Mutating an antibody Fv against a tetratricopeptide repeat protein

The starting design is an antibody Fv facing a tetratricopeptide repeat protein from Priestia megaterium, possibly a single domain of it. Every structure and outcome here is a computer prediction, not a measurement.

Target: MYFVSANAEFYLENYKEAKQQLNQAVKYDSTFHEAYYNLALVNMKLNDIPAATQNIDKAIALEPQNEKYEKLKQEIGN

Starting design: VH: EVQLVESGGGLIQPGGSLRLSCAASGLTVSGYLMSWVRQAPGKGLEWVSVISLIGHTRYADSVKGRFTISRDNSKNTLYLQMNSLRAEDTAVYYCARYDIPFQSWGQGTLVTVSS VL: DIQMTQSPSSLSASVGDRVTITCQASQDIWILLNWYQQKPGKAPKLLIYDASDLQTGVPSRFSGSGSGTDFTFTISSLQPEDIATYYCQQLHSSQWTFGQGTRLEIK

Numbering runs sequentially along each chain. Binder residues carry VH or VL, and all others belong to the target.

The Fv sits on a helix running through A8, E9, F10, Y11 and L12, and on the following loop at E13 and N14. VH covers A8, E9 and L12, while both chains meet Y11, with VL D50 hydrogen bonding to it. VL also reaches other helices, where VL W30 packs on L41 and VL D53 forms a salt bridge with K68. Each step is made from, and compared with, the best design so far.

Step 1. VH I100, in CDR-H3, packs on Y11 and hydrogen bonds to N7 through its backbone. What does VH I100->G do?

Result: Predicted affinity is lower, and isoleucine stays. Glycine makes no steady contact, and the hydrogen bonds from VL D50 to Y11 and VL W30 to E75 also go. Removing the side chain probably loosens the loop.

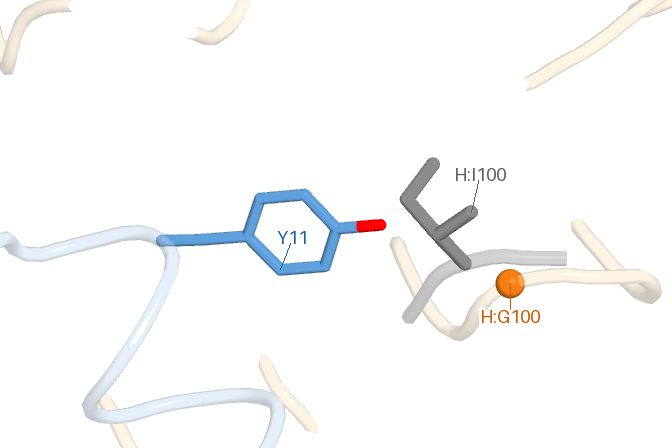
VH I100->G beside Y11, with the old side chain gray, the new one orange and target residues blue. Each close-up shows one of several predicted models, with close polar atoms joined by dashes; the text goes by what most predictions agree on, which may be fewer bonds.

Step 2. VL S94, in CDR-L3, makes a backbone hydrogen bond to E13. How does VL S94->A fare?

Result: Predicted affinity is higher, and the mutation is kept. The backbone bond survives, VH V50 gains packing on L12, and VL D50 loses its bond to Y11. The hydroxyl seems dispensable, and a methyl group may better suit the surroundings of L12.

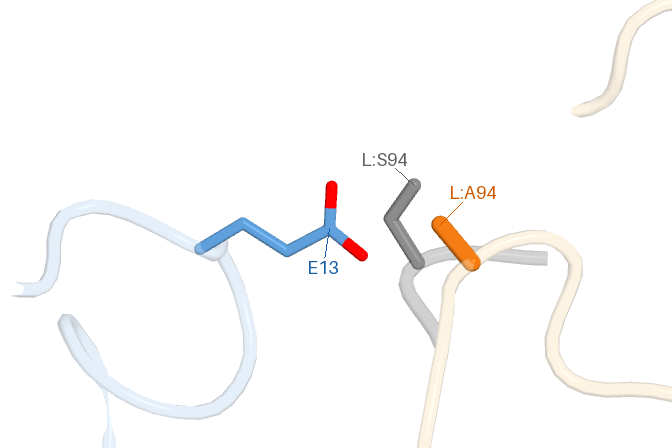
VL S94->A near E13, with the old binder laid onto the new pose.

Step 3. VH I54, in CDR-H2, packs on E9 and E17, and VL L91, in CDR-L3, packs on Y11. What follows from VH I54->L with VL L91->T?

Result: The pair gives higher predicted affinity, and both are carried forward. Each new residue keeps its predecessor's partners, and VL A94 now packs on E13. The altered shapes may seat the Fv better, but neither mutation can be credited alone.

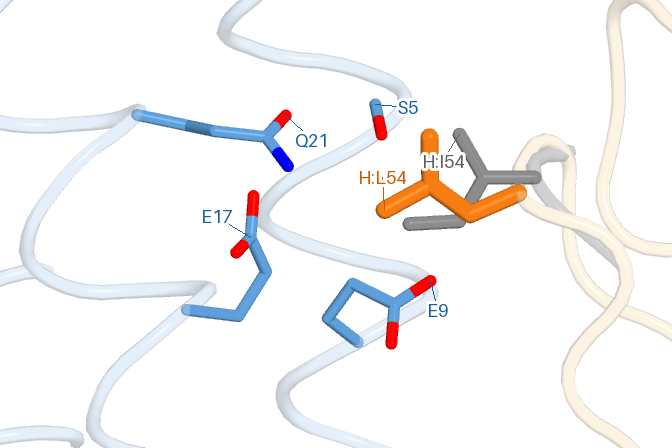
VH I54->L with S5, E9, E17 and Q21.

Step 4. VL T91 packs on Y11. What happens with VL T91->G?

Result: Predicted affinity is much lower, so threonine remains. Glycine only grazes F10 and Y11. VH Y98 gains contact with Y11, but VH I100 stops packing on it and VH H56 stops packing on E9. Leucine and threonine both offer carbon surface to the tyrosine ring, whereas glycine likely leaves a gap.

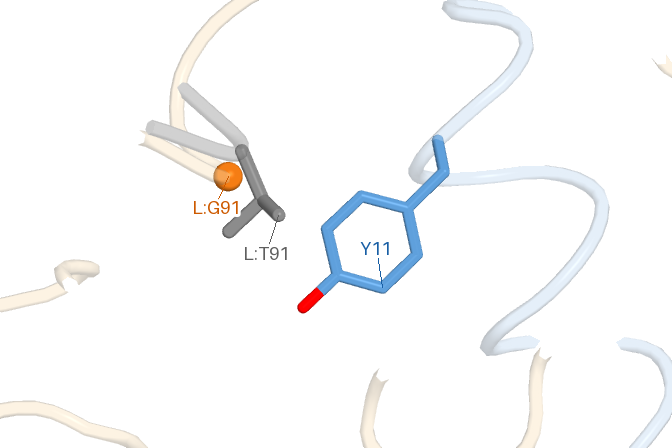
VL T91->G beside Y11.

Step 5. VL L32, in CDR-L1, packs on F10 and L41. What is the effect of VL L32->V?

Result: The variant is dropped, with far lower predicted affinity. Valine loses both partners and merely brushes Y11, while VL W30 trades M44 and K45 for L72. Though still hydrophobic, valine is probably too short to reach this nonpolar patch.

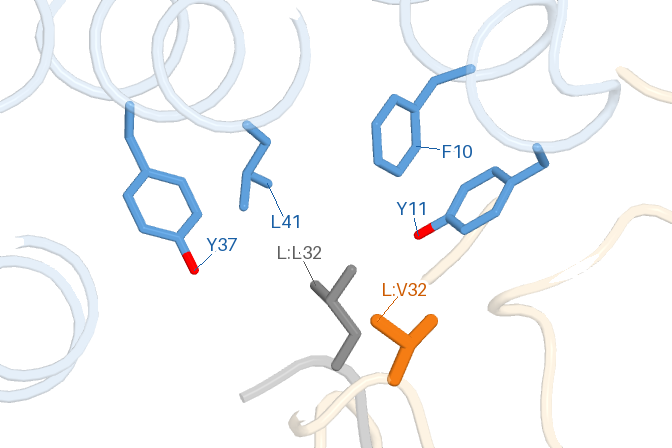
VL L32->V with F10, Y11, Y37 and L41.

Step 6. VL S93, in CDR-L3, has only glancing contact with E13. How does VL S93->L turn out?

Result: Predicted affinity is far lower, and the model cannot place the Fv with confidence. Serine stays. Its faint contact does not explain the loss, though it may help shape the loop.

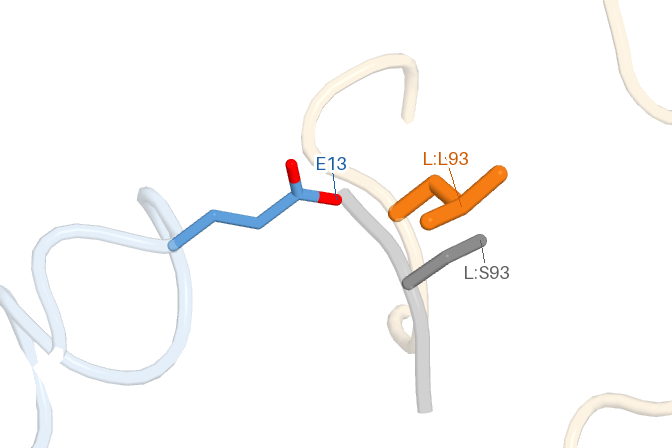
VL S93->L near E13.

Step 7. In CDR-H1, VH G31 grazes V4 and VH L33 packs on A8. What comes of VH G31->E with VH L33->S?

Result: Neither is kept, as predicted affinity is much lower and no reliable pose emerges. Serine may leave A8 uncovered, or glutamate may fit poorly where glycine sat. The effects cannot be separated.

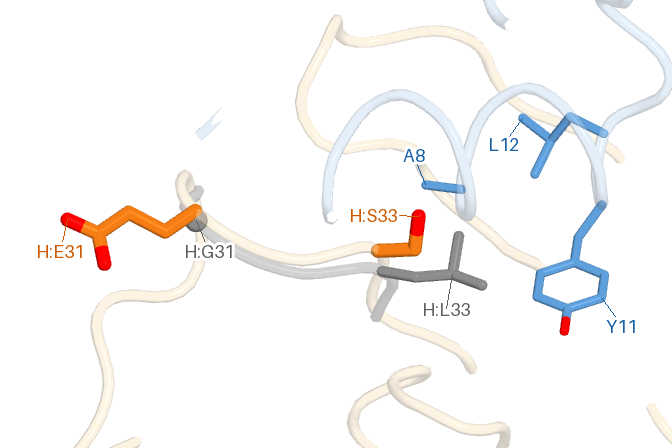
VH L33->S and VH G31->E with A8, Y11 and L12, the variant laid onto the earlier design's pose.

Step 8. VH Y32, in CDR-H1, lightly touches V4. VH R58, in CDR-H2, packs on L12 and hydrogen bonds to its backbone. What do VH Y32->N and VH R58->L do together?

Result: They give much lower predicted affinity and are set aside. Asparagine has no steady contact, and VL I31 loses L72. Leucine still packs on L12, but its side chain cannot hydrogen bond. That is a plausible cost, although either mutation could be responsible.

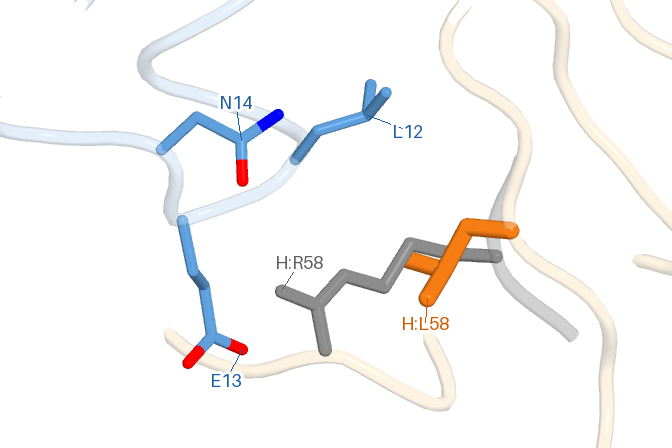
VH R58->L with L12, E13 and N14.

Step 9. VL I31, in CDR-L1, packs on Y37, K68 and L72, while VL S52, in CDR-L2, skims K68. How does VL I31->V with VL S52->I compare?

Result: Predicted affinity is about the same, and the best design so far stands. Valine packs on K71 instead, and the new isoleucine lies against E67 and K68. This edge may be tolerant, or a loss and a gain may cancel.

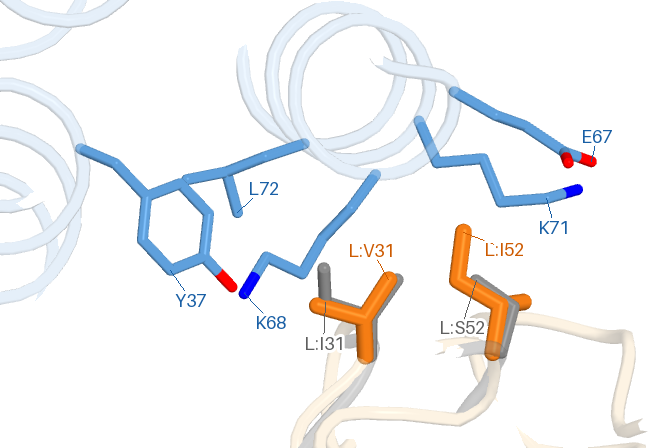
VL I31->V and VL S52->I with Y37, E67, K68, K71 and L72.

Step 10. VH R58 holds L12 by packing and a hydrogen bond, and VL S93 grazes E13. What happens with VH R58->K and VL S93->Y?

Result: Predicted affinity is far lower, and both are discarded. Lysine packs on L12 without the hydrogen bond, and tyrosine only brushes E13 and K45. The backbone bond from VL G68 to E75 also goes. Positive charge alone may not replace arginine's guanidinium group, but step 6 shows that changing VL S93 can be costly by itself.

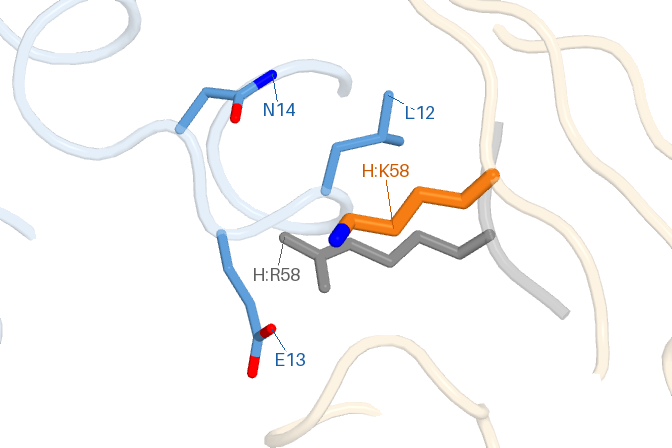
VH R58->K with L12, E13 and N14.

Step 11. VH H56, in CDR-H2, packs on E9 and hydrogen bonds to E9 and N14, while VL S93 sits lightly against E13. What is the outcome of VH H56->Y with VL S93->G?

Result: This pair is left behind, with much lower predicted affinity and an uncertain pose. Tyrosine may be too long to reproduce histidine's bonds, and glycine may loosen CDR-L3. Either could account for the result.

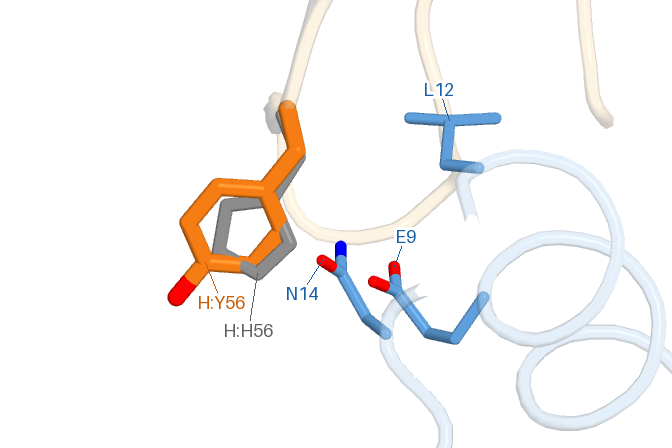
VH H56->Y with E9, L12 and N14, the variant laid onto the earlier design's pose.

Step 12. VH D99, in CDR-H3, makes marginal contact with V4. What does VH D99->Y do?

Result: Predicted affinity is higher, making this the best design so far. Tyrosine also just grazes V4, while VL A94 gains packing on L12 and VH I100 loses it on Y11. The contacts offer no clear explanation, though removing a charge near nonpolar V4 may help.

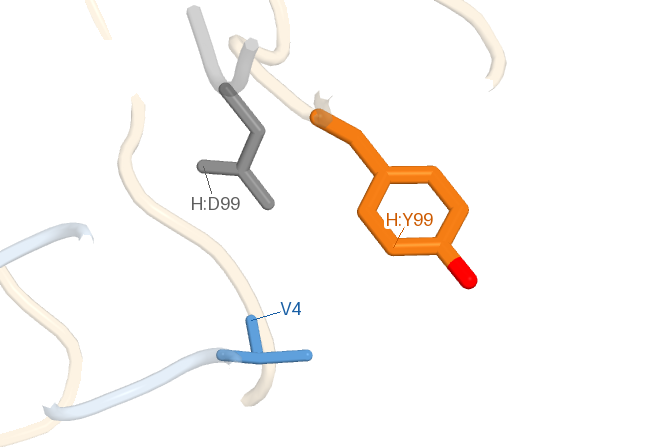
VH D99->Y near V4.

Step 13. VH L53, in CDR-H2, packs on V4 and S5. How does VH L53->V fare?

Result: There is little change in predicted affinity, and leucine is retained. Valine keeps S5 but loses V4, which VH Y32 and VH Y99 now pack on. These neighbors seem to compensate for the shorter side chain.

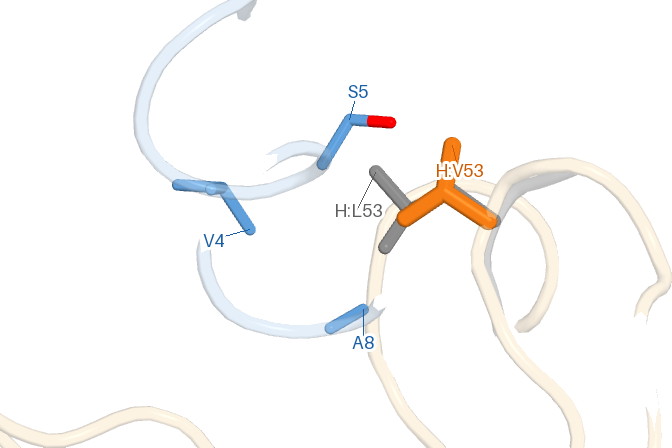
VH L53->V with V4, S5 and A8.

Step 14. VL S52 skims E67 and K68. What follows from VL S52->T?

Result: Predicted affinity is essentially unchanged, so serine remains. Threonine packs on E67. As with isoleucine in step 9, extra contact with this charged edge appears to add little.

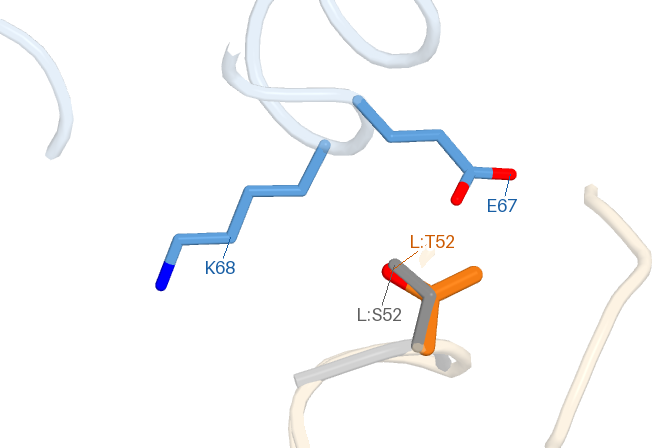
VL S52->T with E67 and K68.

Step 15. VH R58 now forms a salt bridge with E13 as well as holding L12, and VL L32 packs on F10 and L41. What do VH R58->Y and VL L32->M bring?

Result: They bring far lower predicted affinity, with no dependable pose, and are not kept. Tyrosine cannot form the salt bridge, and flexible methionine may fill the nonpolar patch less snugly than leucine. Their shares are unknown.

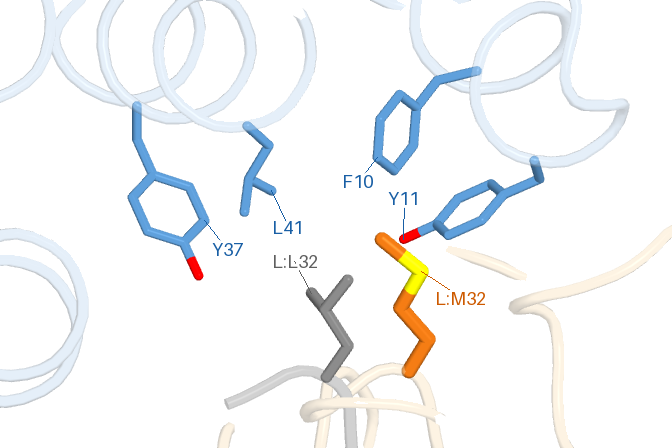
VL L32->M with F10, Y11, Y37 and L41.

Step 16. VH Y32 brushes V4, and VH S52, in CDR-H2, hydrogen bonds to E9. What happens with VH Y32->M and VH S52->V?

Result: Predicted affinity is much lower and the placement is unreliable, so both are dropped. Valine has no hydroxyl to offer E9, a likely cost, but losing the aromatic ring of VH Y32 may also matter.

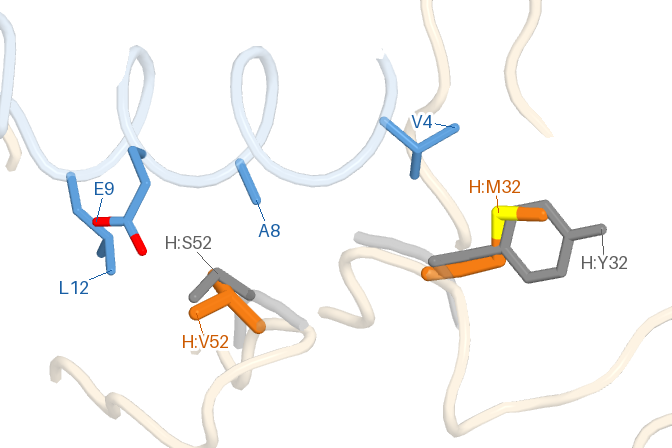
VH S52->V and VH Y32->M with V4, A8, E9 and L12.

The best design overall comes from step 12 and carries VH I54->L, VH D99->Y, VL L91->T and VL S94->A. Its predicted affinity is far higher than that of the starting design, and its interface is modelled with confidence.

Final design: VH: EVQLVESGGGLIQPGGSLRLSCAASGLTVSGYLMSWVRQAPGKGLEWVSVISLLGHTRYADSVKGRFTISRDNSKNTLYLQMNSLRAEDTAVYYCARYYIPFQSWGQGTLVTVSS VL: DIQMTQSPSSLSASVGDRVTITCQASQDIWILLNWYQQKPGKAPKLLIYDASDLQTGVPSRFSGSGSGTDFTFTISSLQPEDIATYYCQQTHSAQWTFGQGTRLEIK

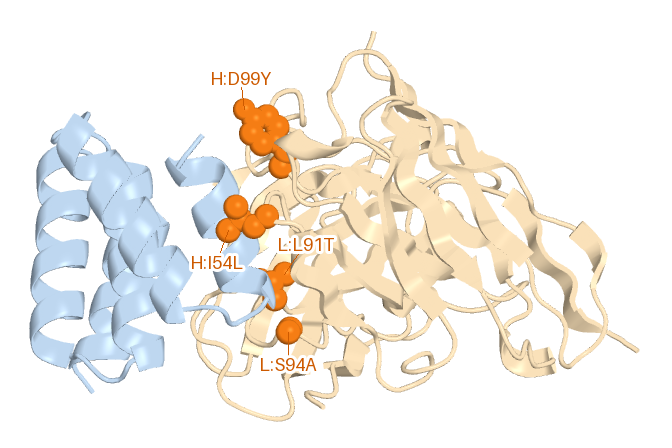
The final complex, with the target pale blue, the binder pale orange and side chains that differ from the start as orange spheres.

Against this target, the predictions favor nonpolar cover for the helix from A8 to L12. The clearest needs are leucine at VL 32, reaching F10 and L41, and a side chain such as threonine at VL 91 against Y11. VH L33, VH V50, VL W96 and a small VL A94 complete the cover. Alongside it, they favor polar partners: VH S52 and VH H56 for E9, VH H56 for N14, and VH R58 for E13 and the L12 backbone. These polar roles are less certain, since each position was changed only in a pair.

On the other helices, VL W30 and VL I31 supply packing, acidic VL D50 and VL D53 pair with K68, and VL H92 bonds to K45. Tyrosine is favored over aspartate at VH 99, while VH 53 and VL 52 tolerate the modest swaps tried. The predictions argue against glycine at VH 100 or VL 91, against shortening VL L32, and against replacing VL S93, however little it touches the target.